# Designing a Minibinder Against a FERM Domain-Containing Protein

The surface this binder covers is a stretch of helices bearing aromatic and aliphatic side chains, bordered by loops with exposed backbone groups and by several lysines. It belongs to a bacterial FERM domain-containing protein, of which the sequence here may be one domain.

Target sequence: MDHDIELRFQKLKTHLELTFGEGMDLQAMLFLIGVNELGLGYKNFSKQEKTDLFHIAICTLLEPYGYYEFEGRDEESWPHFKLLKTLPPLEHREQQHLMKQSMLDYFIANDYYSEQA

Starting binder sequence: MKYSKAVKAFLEAVKSGASAEELRKEFESMIKSGKLTDHETKIVTLALAFAELKQDGDSDFFDEILNQ

This is the structural model for those sequences.
């Protein structure tokens, strides 16, 4: 059951590594999602800003599932989210599956990856 | 997607381990040229962000994510 999403996720990882280089783990993917959603181009982010980018990535990935709602951008263009409902307690494997599925969908929807040759 | 020769060269520089300072200078030049499509701009932005993340070497990010 879990093998299908794991294989699909590994193909995504391989593709992103061919594009951007080795070391494309979950943390790196979350960071890139946050940077993409911020949309300000690149700046030298502080440690706190990187933490905020990870939060933005999580909110973005979980919004289609009804856990967060985008509220708009502040005067520095940073997106903000409202928590709509808490995640139920999930076992570690269930959390990984949710994260991998949402990430796969994200990179496909944003034209960074395609599963068709 | 098809990328211009300049974008492909930038991506190769990232993968070959060019310094973040040199990559940022080239990034700024490409942005100022006005020749990138919107998608190409996103690609080079993510590539630079990834290169700088790797050079930071801050392993504490993973623990911070898990505490959310």
């Amino acid at each position: 059951m879990d093998h299908d999403i794991e294989l699909r996720f590994q193909k995504l990882k391989t593709h992103l590594e061919l594009t951007f280089g080795e070391g494309m783990d979950l943390q790196a993917m979350l960071f890139l999602i946050g940077v993409n959603e911020l949309g300000l181009g690149y700046k030298n982010f502080s440690k706190q800003e990187k933490t905020d980018l990870f939060h933005i990535a999580i909110c973005t990935l979980l919004e289609p599932y009804g856990y967060y709602e985008f509220e708009g951008r502040d005067e520095e263009s940073w997106p903000h989210f409202k928590l709509l409902k808490t995640l139920p307690p999930l076992e570690h494997r269930e959390q990984q599956h949710l994260m991998k599925q949402s990430m796969l969908d994200y990179f496909i929807a944003n034209d960074y990856y395609s599963e068709q040759a | 997607m098809k990328y211009s020769k300049a974008v492909k060269a930038f991506l190769e520089a990232v993968k070959s381990g060019a310094s973040a300072e040199e990559l940022r200078k080239e990034f700024e030049s490409m942005i100022k040229s006005g020749k990138l499509t919107d998608h190409e701009t996103k690609i080079v932005t993510l590539a630079l962000a990834f290169a700088e993340l790797k050079q930071d070497g801050d392993s504490d990010f993973f623990d911070e994510i898990l505490n959310q």

Nothing here has been measured: all structures and effects on binding are a model's predictions.

The binder has 68 residues in four helices. Helix 3 runs across target Phe20, Phe31, Val35 and Tyr42. Helix 1 lies beside target Phe20, helix 2 beside target Tyr42, and helix 4 near target Phe54. Each step makes two substitutions in the best binder so far, called the reference, so neither can be judged entirely alone.

## Around target Phe20 and its neighboring loop

Step 1 combines Leu11Gln and Phe61Glu. Binder Leu11 rests on target Phe20, and binder Phe61 on target Lys50 and Phe54. The predicted effect on binding, judged against the starting reference, is a reduction. The glutamine only grazes target Thr19, while the glutamate forms a salt bridge with target Lys47. New charge pairing probably cannot repay the lost hydrophobic contact.

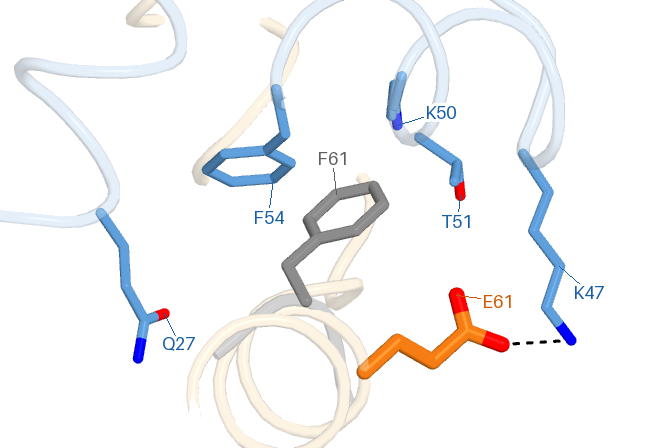
Phe61Glu near target Lys47, Lys50 and Phe54, with the old side chain gray, the new one orange and target residues blue. The close-ups each come from a single predicted structure, whose polar contacts are dashed; the text goes by what most predictions agree on, which may be fewer bonds.

Step 2 makes Phe50Ile and Asp60Glu. Binder Phe50, on helix 3, covers target Phe20, Gly21, Gly23, Met24 and Ala28; binder Asp60 brushes target Lys47. Computationally, this binder compares unfavorably with the reference. The isoleucine reaches target Met24, Ala28 and Leu32, and the glutamate finds no lasting partner. A branched side chain seems unable to cover the glycines as a flat ring does.

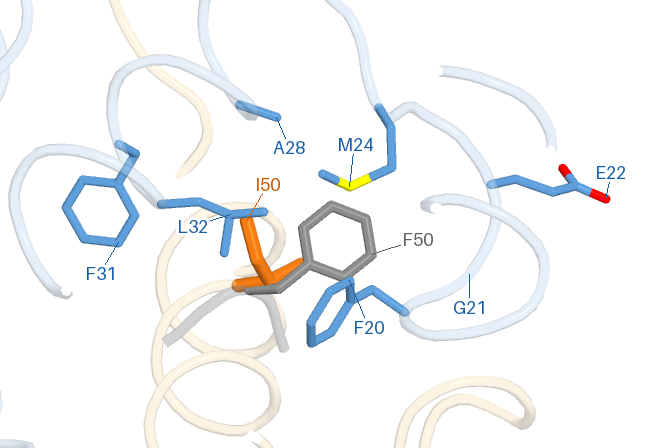
Phe50Ile among target Phe20, Met24, Ala28 and Leu32.

Step 3 replaces the same ring through Phe50Arg and adds Glu52Asp, where the glutamate hydrogen-bonds to target Tyr42. As a result, predicted affinity is lost. The arginine bonds to the backbone of target Glu22 and Gly23, but the shorter aspartate scarcely reaches Tyr42. Reduced packing at both positions may be responsible.

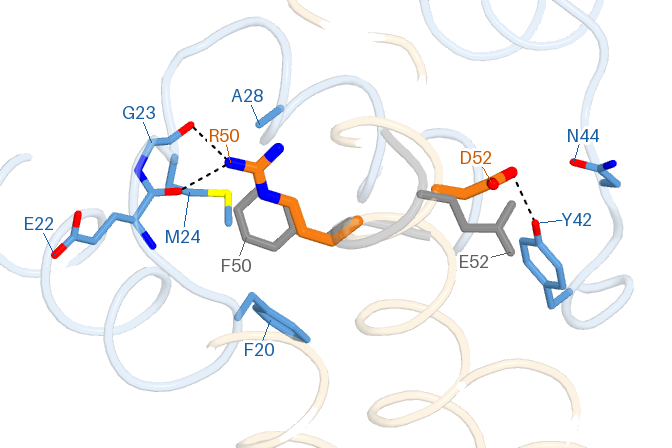
Phe50Arg and Glu52Asp with target Glu22, Gly23, Met24 and Tyr42.

Step 4 pairs Val14Tyr with Phe27Asp. The valine skims target Phe20, and the phenylalanine leans on target Tyr42. The modelled effect on binding is a large reduction. The new tyrosine meets target Phe20 and bonds to its backbone, but the aspartate holds no target residue. Exchanging a ring for a charge plausibly uncovers Tyr42 and may disturb the binder's own packing.

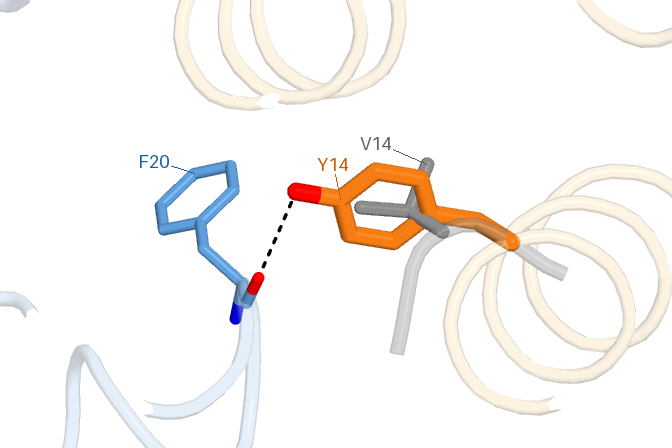
Val14Tyr beside target Phe20.

Step 5 makes Val14Leu and Phe50Val, changing two residues that border target Phe20. In the model, this binder binds less favorably than the reference. The leucine settles against Phe20, but the new valine touches only target Met24 and Leu32. Again, uncovering the target's loop is the likely cost.

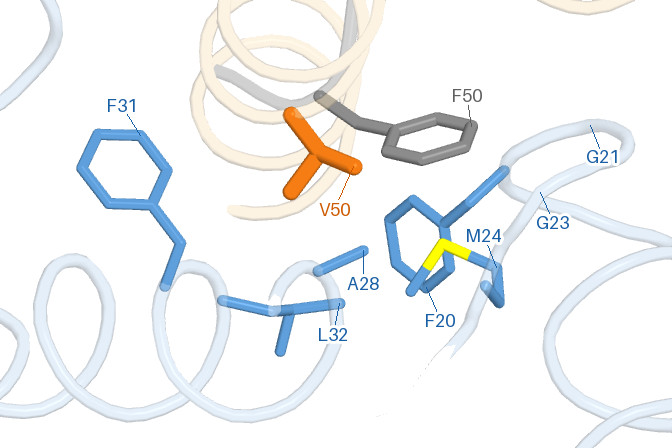
Phe50Val with target Phe20, Gly21, Met24 and Leu32.

## Along helix 3 and its flanking helices

Step 6 introduces His39Phe and Glu52Gln. The histidine lies against target Asp111 and Tyr112, and the glutamate bonds to target Tyr42. With these substitutions, predicted affinity is gained, and this design becomes the reference. Both positions keep their partners, and binder Asp58 gains a salt bridge with target Lys50. Phenylalanine may suit the Tyr112 ring better, while glutamine sheds a charge without losing reach.

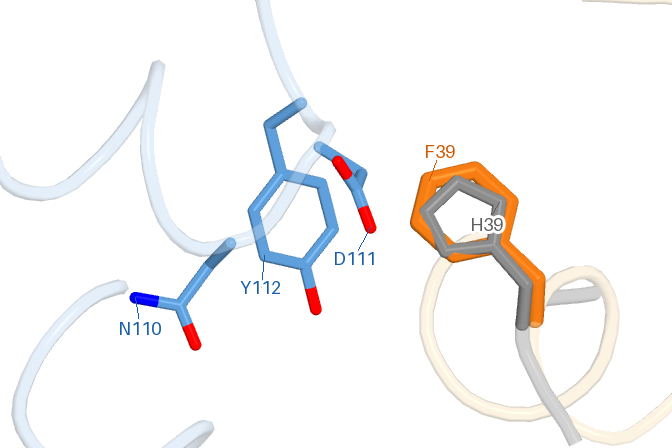
His39Phe beside target Asn110, Asp111 and Tyr112.

Step 7 makes Lys15Ser and Ala47Tyr. Both old residues touch target Phe20, and the lysine also bonds to the backbone of target Leu18. Against the new reference, the predicted effect is a large reduction in binding. The serine loses touch with the target, while the tyrosine stays on Phe20. The missing bond, crowding by the ring, or both could explain this.

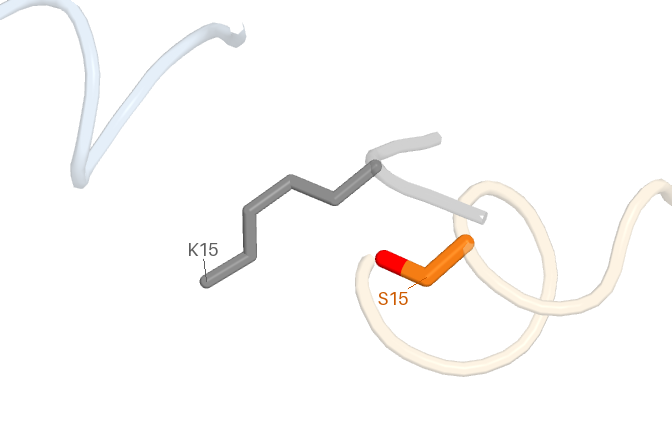
Lys15Ser, with the old binder laid onto the new pose and no target residue near enough to draw.

Step 8 combines Lys15Tyr and Phe50Gly, at two positions touching target Phe20 and Gly21. Computationally, binding compares unfavorably with the reference. The tyrosine lies on target Glu17 and Leu18 without the backbone bond, and the glycine hardly reaches target Leu32. Glycine probably leaves a gap and may loosen helix 3.

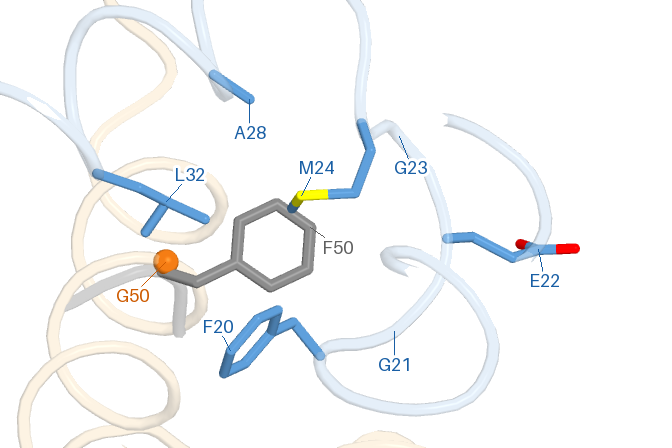
Phe50Gly facing target Phe20, Gly21, Met24 and Leu32.

Step 9 makes Phe27Trp and Ala47Trp, whose old residues meet target Tyr42 and Phe20, respectively. As a result, much predicted affinity is lost. Binder Trp27 adds contact with target Gly41 and binder Trp47 bonds to target Thr19's backbone, but binder Lys15 leaves target Phe20 and Gly21. As in step 7, a large ring at position 47 may crowd this region.

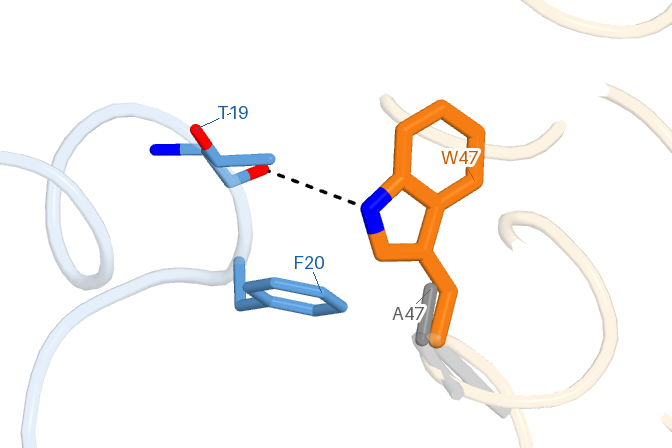
Ala47Trp beside target Thr19 and Phe20.

## Helix 4 and the adjoining face of helix 3

Step 10 pairs Phe61Val with Gln68Asn. In this reference, the phenylalanine touches target Lys47 and Phe54 and makes a backbone hydrogen bond to target Gln27; the terminal glutamine has no stable partner. The predicted effect on binding is neutral. The valine keeps only Lys47 and the asparagine remains free, suggesting that this ring is dispensable.

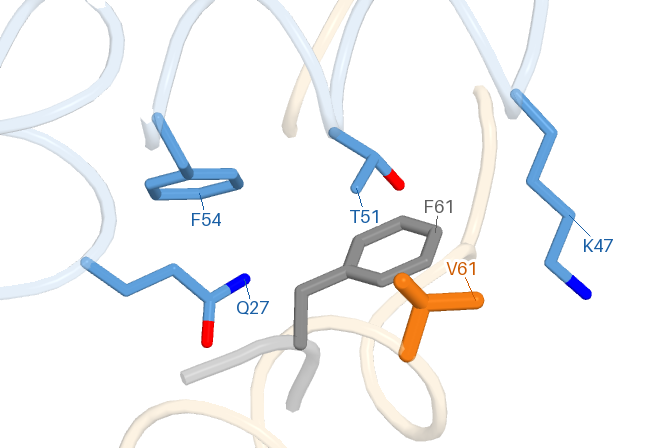
Phe61Val with target Gln27, Lys47, Thr51 and Phe54.

Step 11 tries Phe62Tyr, again with Gln68Asn at the free terminus. The phenylalanine contacts target Gln27 and Phe54. In the model, this binder binds comparably to the reference. The tyrosine preserves those contacts, so its hydroxyl apparently adds little.

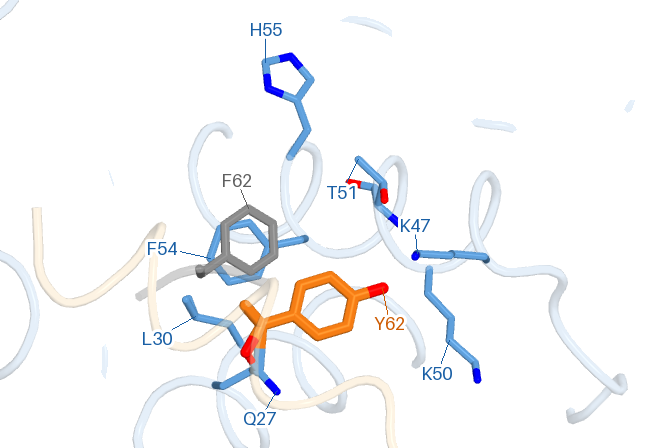
Phe62Tyr near target Gln27, Leu30 and Phe54.

Step 12 makes Ile43Phe and Leu66Ile. Binder Ile43 sits against target Tyr112, and binder Leu66 against target Leu26. With this pair, predicted affinity is lost. The phenylalanine adds target Thr19 and Phe20, while the new isoleucine merely brushes target Ile58. Crowding near Phe20 is possible, but the contacts do not settle the cause.

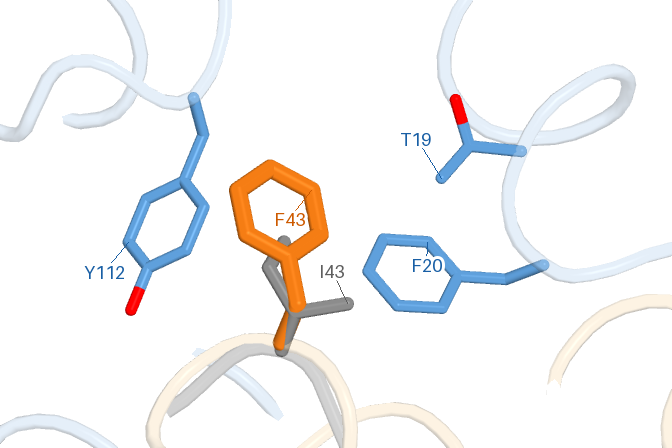
Ile43Phe among target Thr19, Phe20 and Tyr112.

Step 13 combines Lys15Pro and Ala49Thr. The lysine bonds to target Leu18's backbone, and the alanine touches target Val35. The computed effect on binding is a large reduction. The threonine adds target Phe31 and Leu32, but the proline makes no lasting contact. Proline removes the lysine's bond and may also distort helix 1.

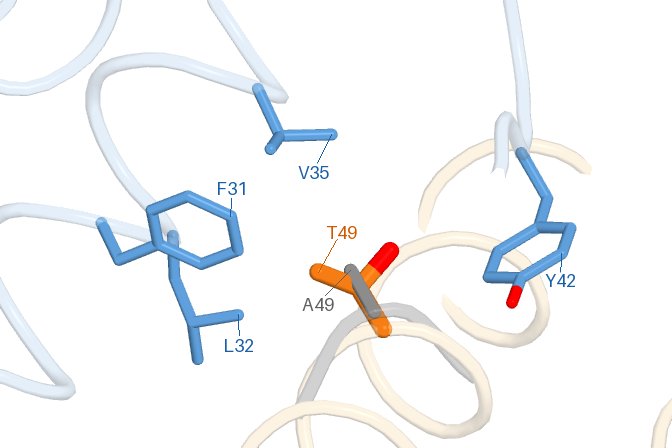
Ala49Thr with target Phe31, Leu32, Val35 and Tyr42.

Step 14 makes Leu53Phe and Phe61Tyr. The leucine rests on target Ala28 and Phe31, and the old ring on target Lys47 and Phe54. Computationally, binding is comparable to the reference. Binder Phe53 picks up target Gln27 and Phe54 as binder Tyr61 releases them, so the changes may cancel.

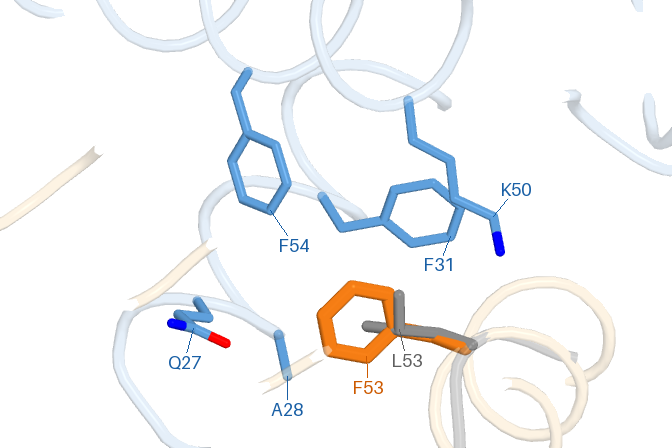
Leu53Phe among target Gln27, Ala28, Phe31 and Phe54.

Step 15 applies Phe62Thr to the ring touching target Gln27 and Phe54, and Gln68Asp to the free terminus. Predicted affinity is neither gained nor lost. The threonine lies against target Leu26 and Gln27, and the aspartate stays unengaged. Position 62 appears not to need a ring.

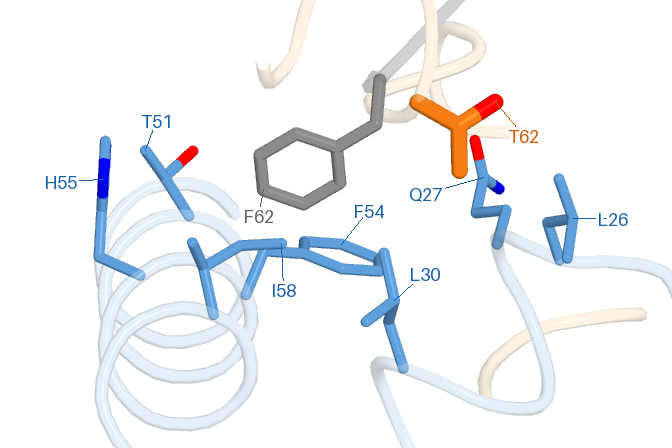
Phe62Thr near target Leu26, Gln27 and Phe54.

Step 16 pairs Phe61Ile with Leu66Phe. The old ring meets target Lys47 and Phe54, and the leucine target Leu26. The modelled effect on binding is neutral. The isoleucine keeps both partners and adds target Thr51, while the new ring finds target Leu30. This edge seems to accept various hydrophobic shapes.

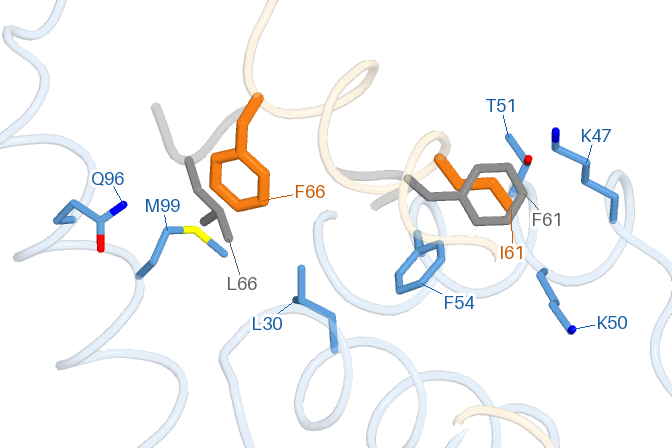
Phe61Ile and Leu66Phe with target Leu30, Lys47, Thr51 and Phe54.

## The target's Tyr42 loop and the helix beyond it

Step 17 makes Leu48Arg and Ala49Leu, whose old residues touch target Tyr42 and Val35, respectively. In the model, this binder binds about as well as the reference. The arginine bonds to target Asn44 and the Gly41 backbone, and the new leucine reaches target Phe31, Val35, Gly41 and Phe45. Binder Gln52, however, loses its bond to target Tyr42, perhaps offsetting the gains.

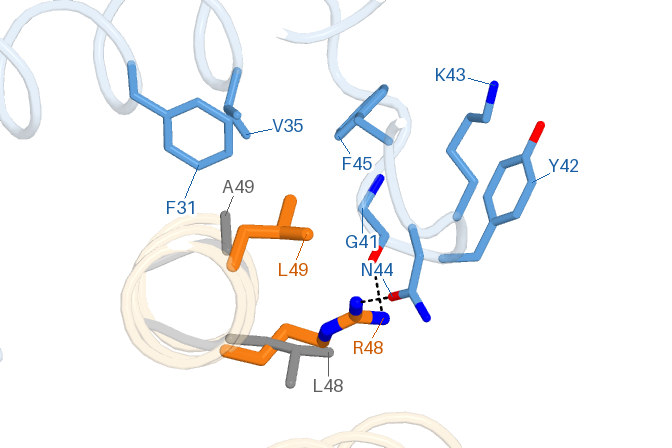
Leu48Arg and Ala49Leu with target Phe31, Val35, Gly41, Tyr42 and Asn44.

Step 18 introduces Phe27Tyr and Gln55Arg. The phenylalanine leans on target Tyr42, while the glutamine has no regular partner. As a result, predicted affinity is gained, and this design becomes the reference. The tyrosine keeps the ring contact and bonds to target Tyr42's backbone; the arginine only grazes that residue. The added bond is a plausible cause, although the arginine may contribute.

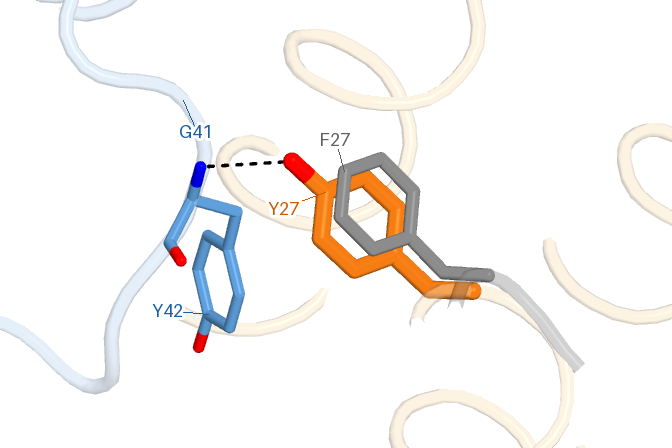
Phe27Tyr beside target Gly41 and Tyr42.

Step 19 makes Phe61Val and Leu66Met. The phenylalanine now touches target Lys47 and Thr51, and the leucine skims target Gln95. The predicted effect, judged against the new reference, is neutral. The valine adds target Phe54 and the methionine brushes target Ile58 and Met99, again suggesting a tolerant edge.

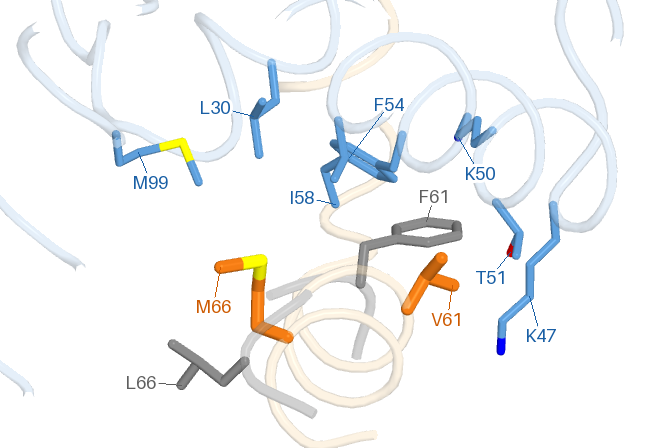
Phe61Val and Leu66Met with target Lys47, Phe54, Ile58 and Met99.

## What this surface wants from a binder

The best design comes from step 18 and carries Phe27Tyr, His39Phe, Glu52Gln and Gln55Arg. It is predicted to bind far better than the start, with a confidently modelled interface.

Best binder sequence: MKYSKAVKAFLEAVKSGASAEELRKEYESMIKSGKLTDFETKIVTLALAFAQLKRDGDSDFFDEILNQ

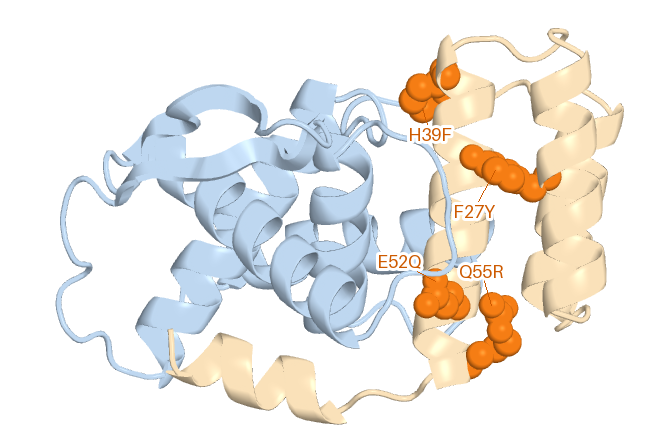
The whole complex, with the target pale blue, the binder pale orange and side chains differing from the start as orange spheres.

The predictions favor a hydrophobic face on helix 3, with binder Phe50 over the target's glycine-containing loop, a small Ala47 against target Phe20, and Phe39 beside target Tyr112. Binder Leu46 is central to this face but untested. They also favor polar groups with enough reach: binder Lys15 to target Leu18's backbone, and binder Tyr27 and Gln52 to the target's Tyr42 loop. Helix 4 is more permissive, particularly toward uncharged replacements at positions 61 and 62.

With the caution that every substitution has a partner, the predictions disfavor replacing binder Phe50 or Lys15, putting large rings at positions 43 or 47, and trading hydrophobic contacts for charges at positions 27 or 61. On this target, extra contacts alone do not ensure better predicted binding.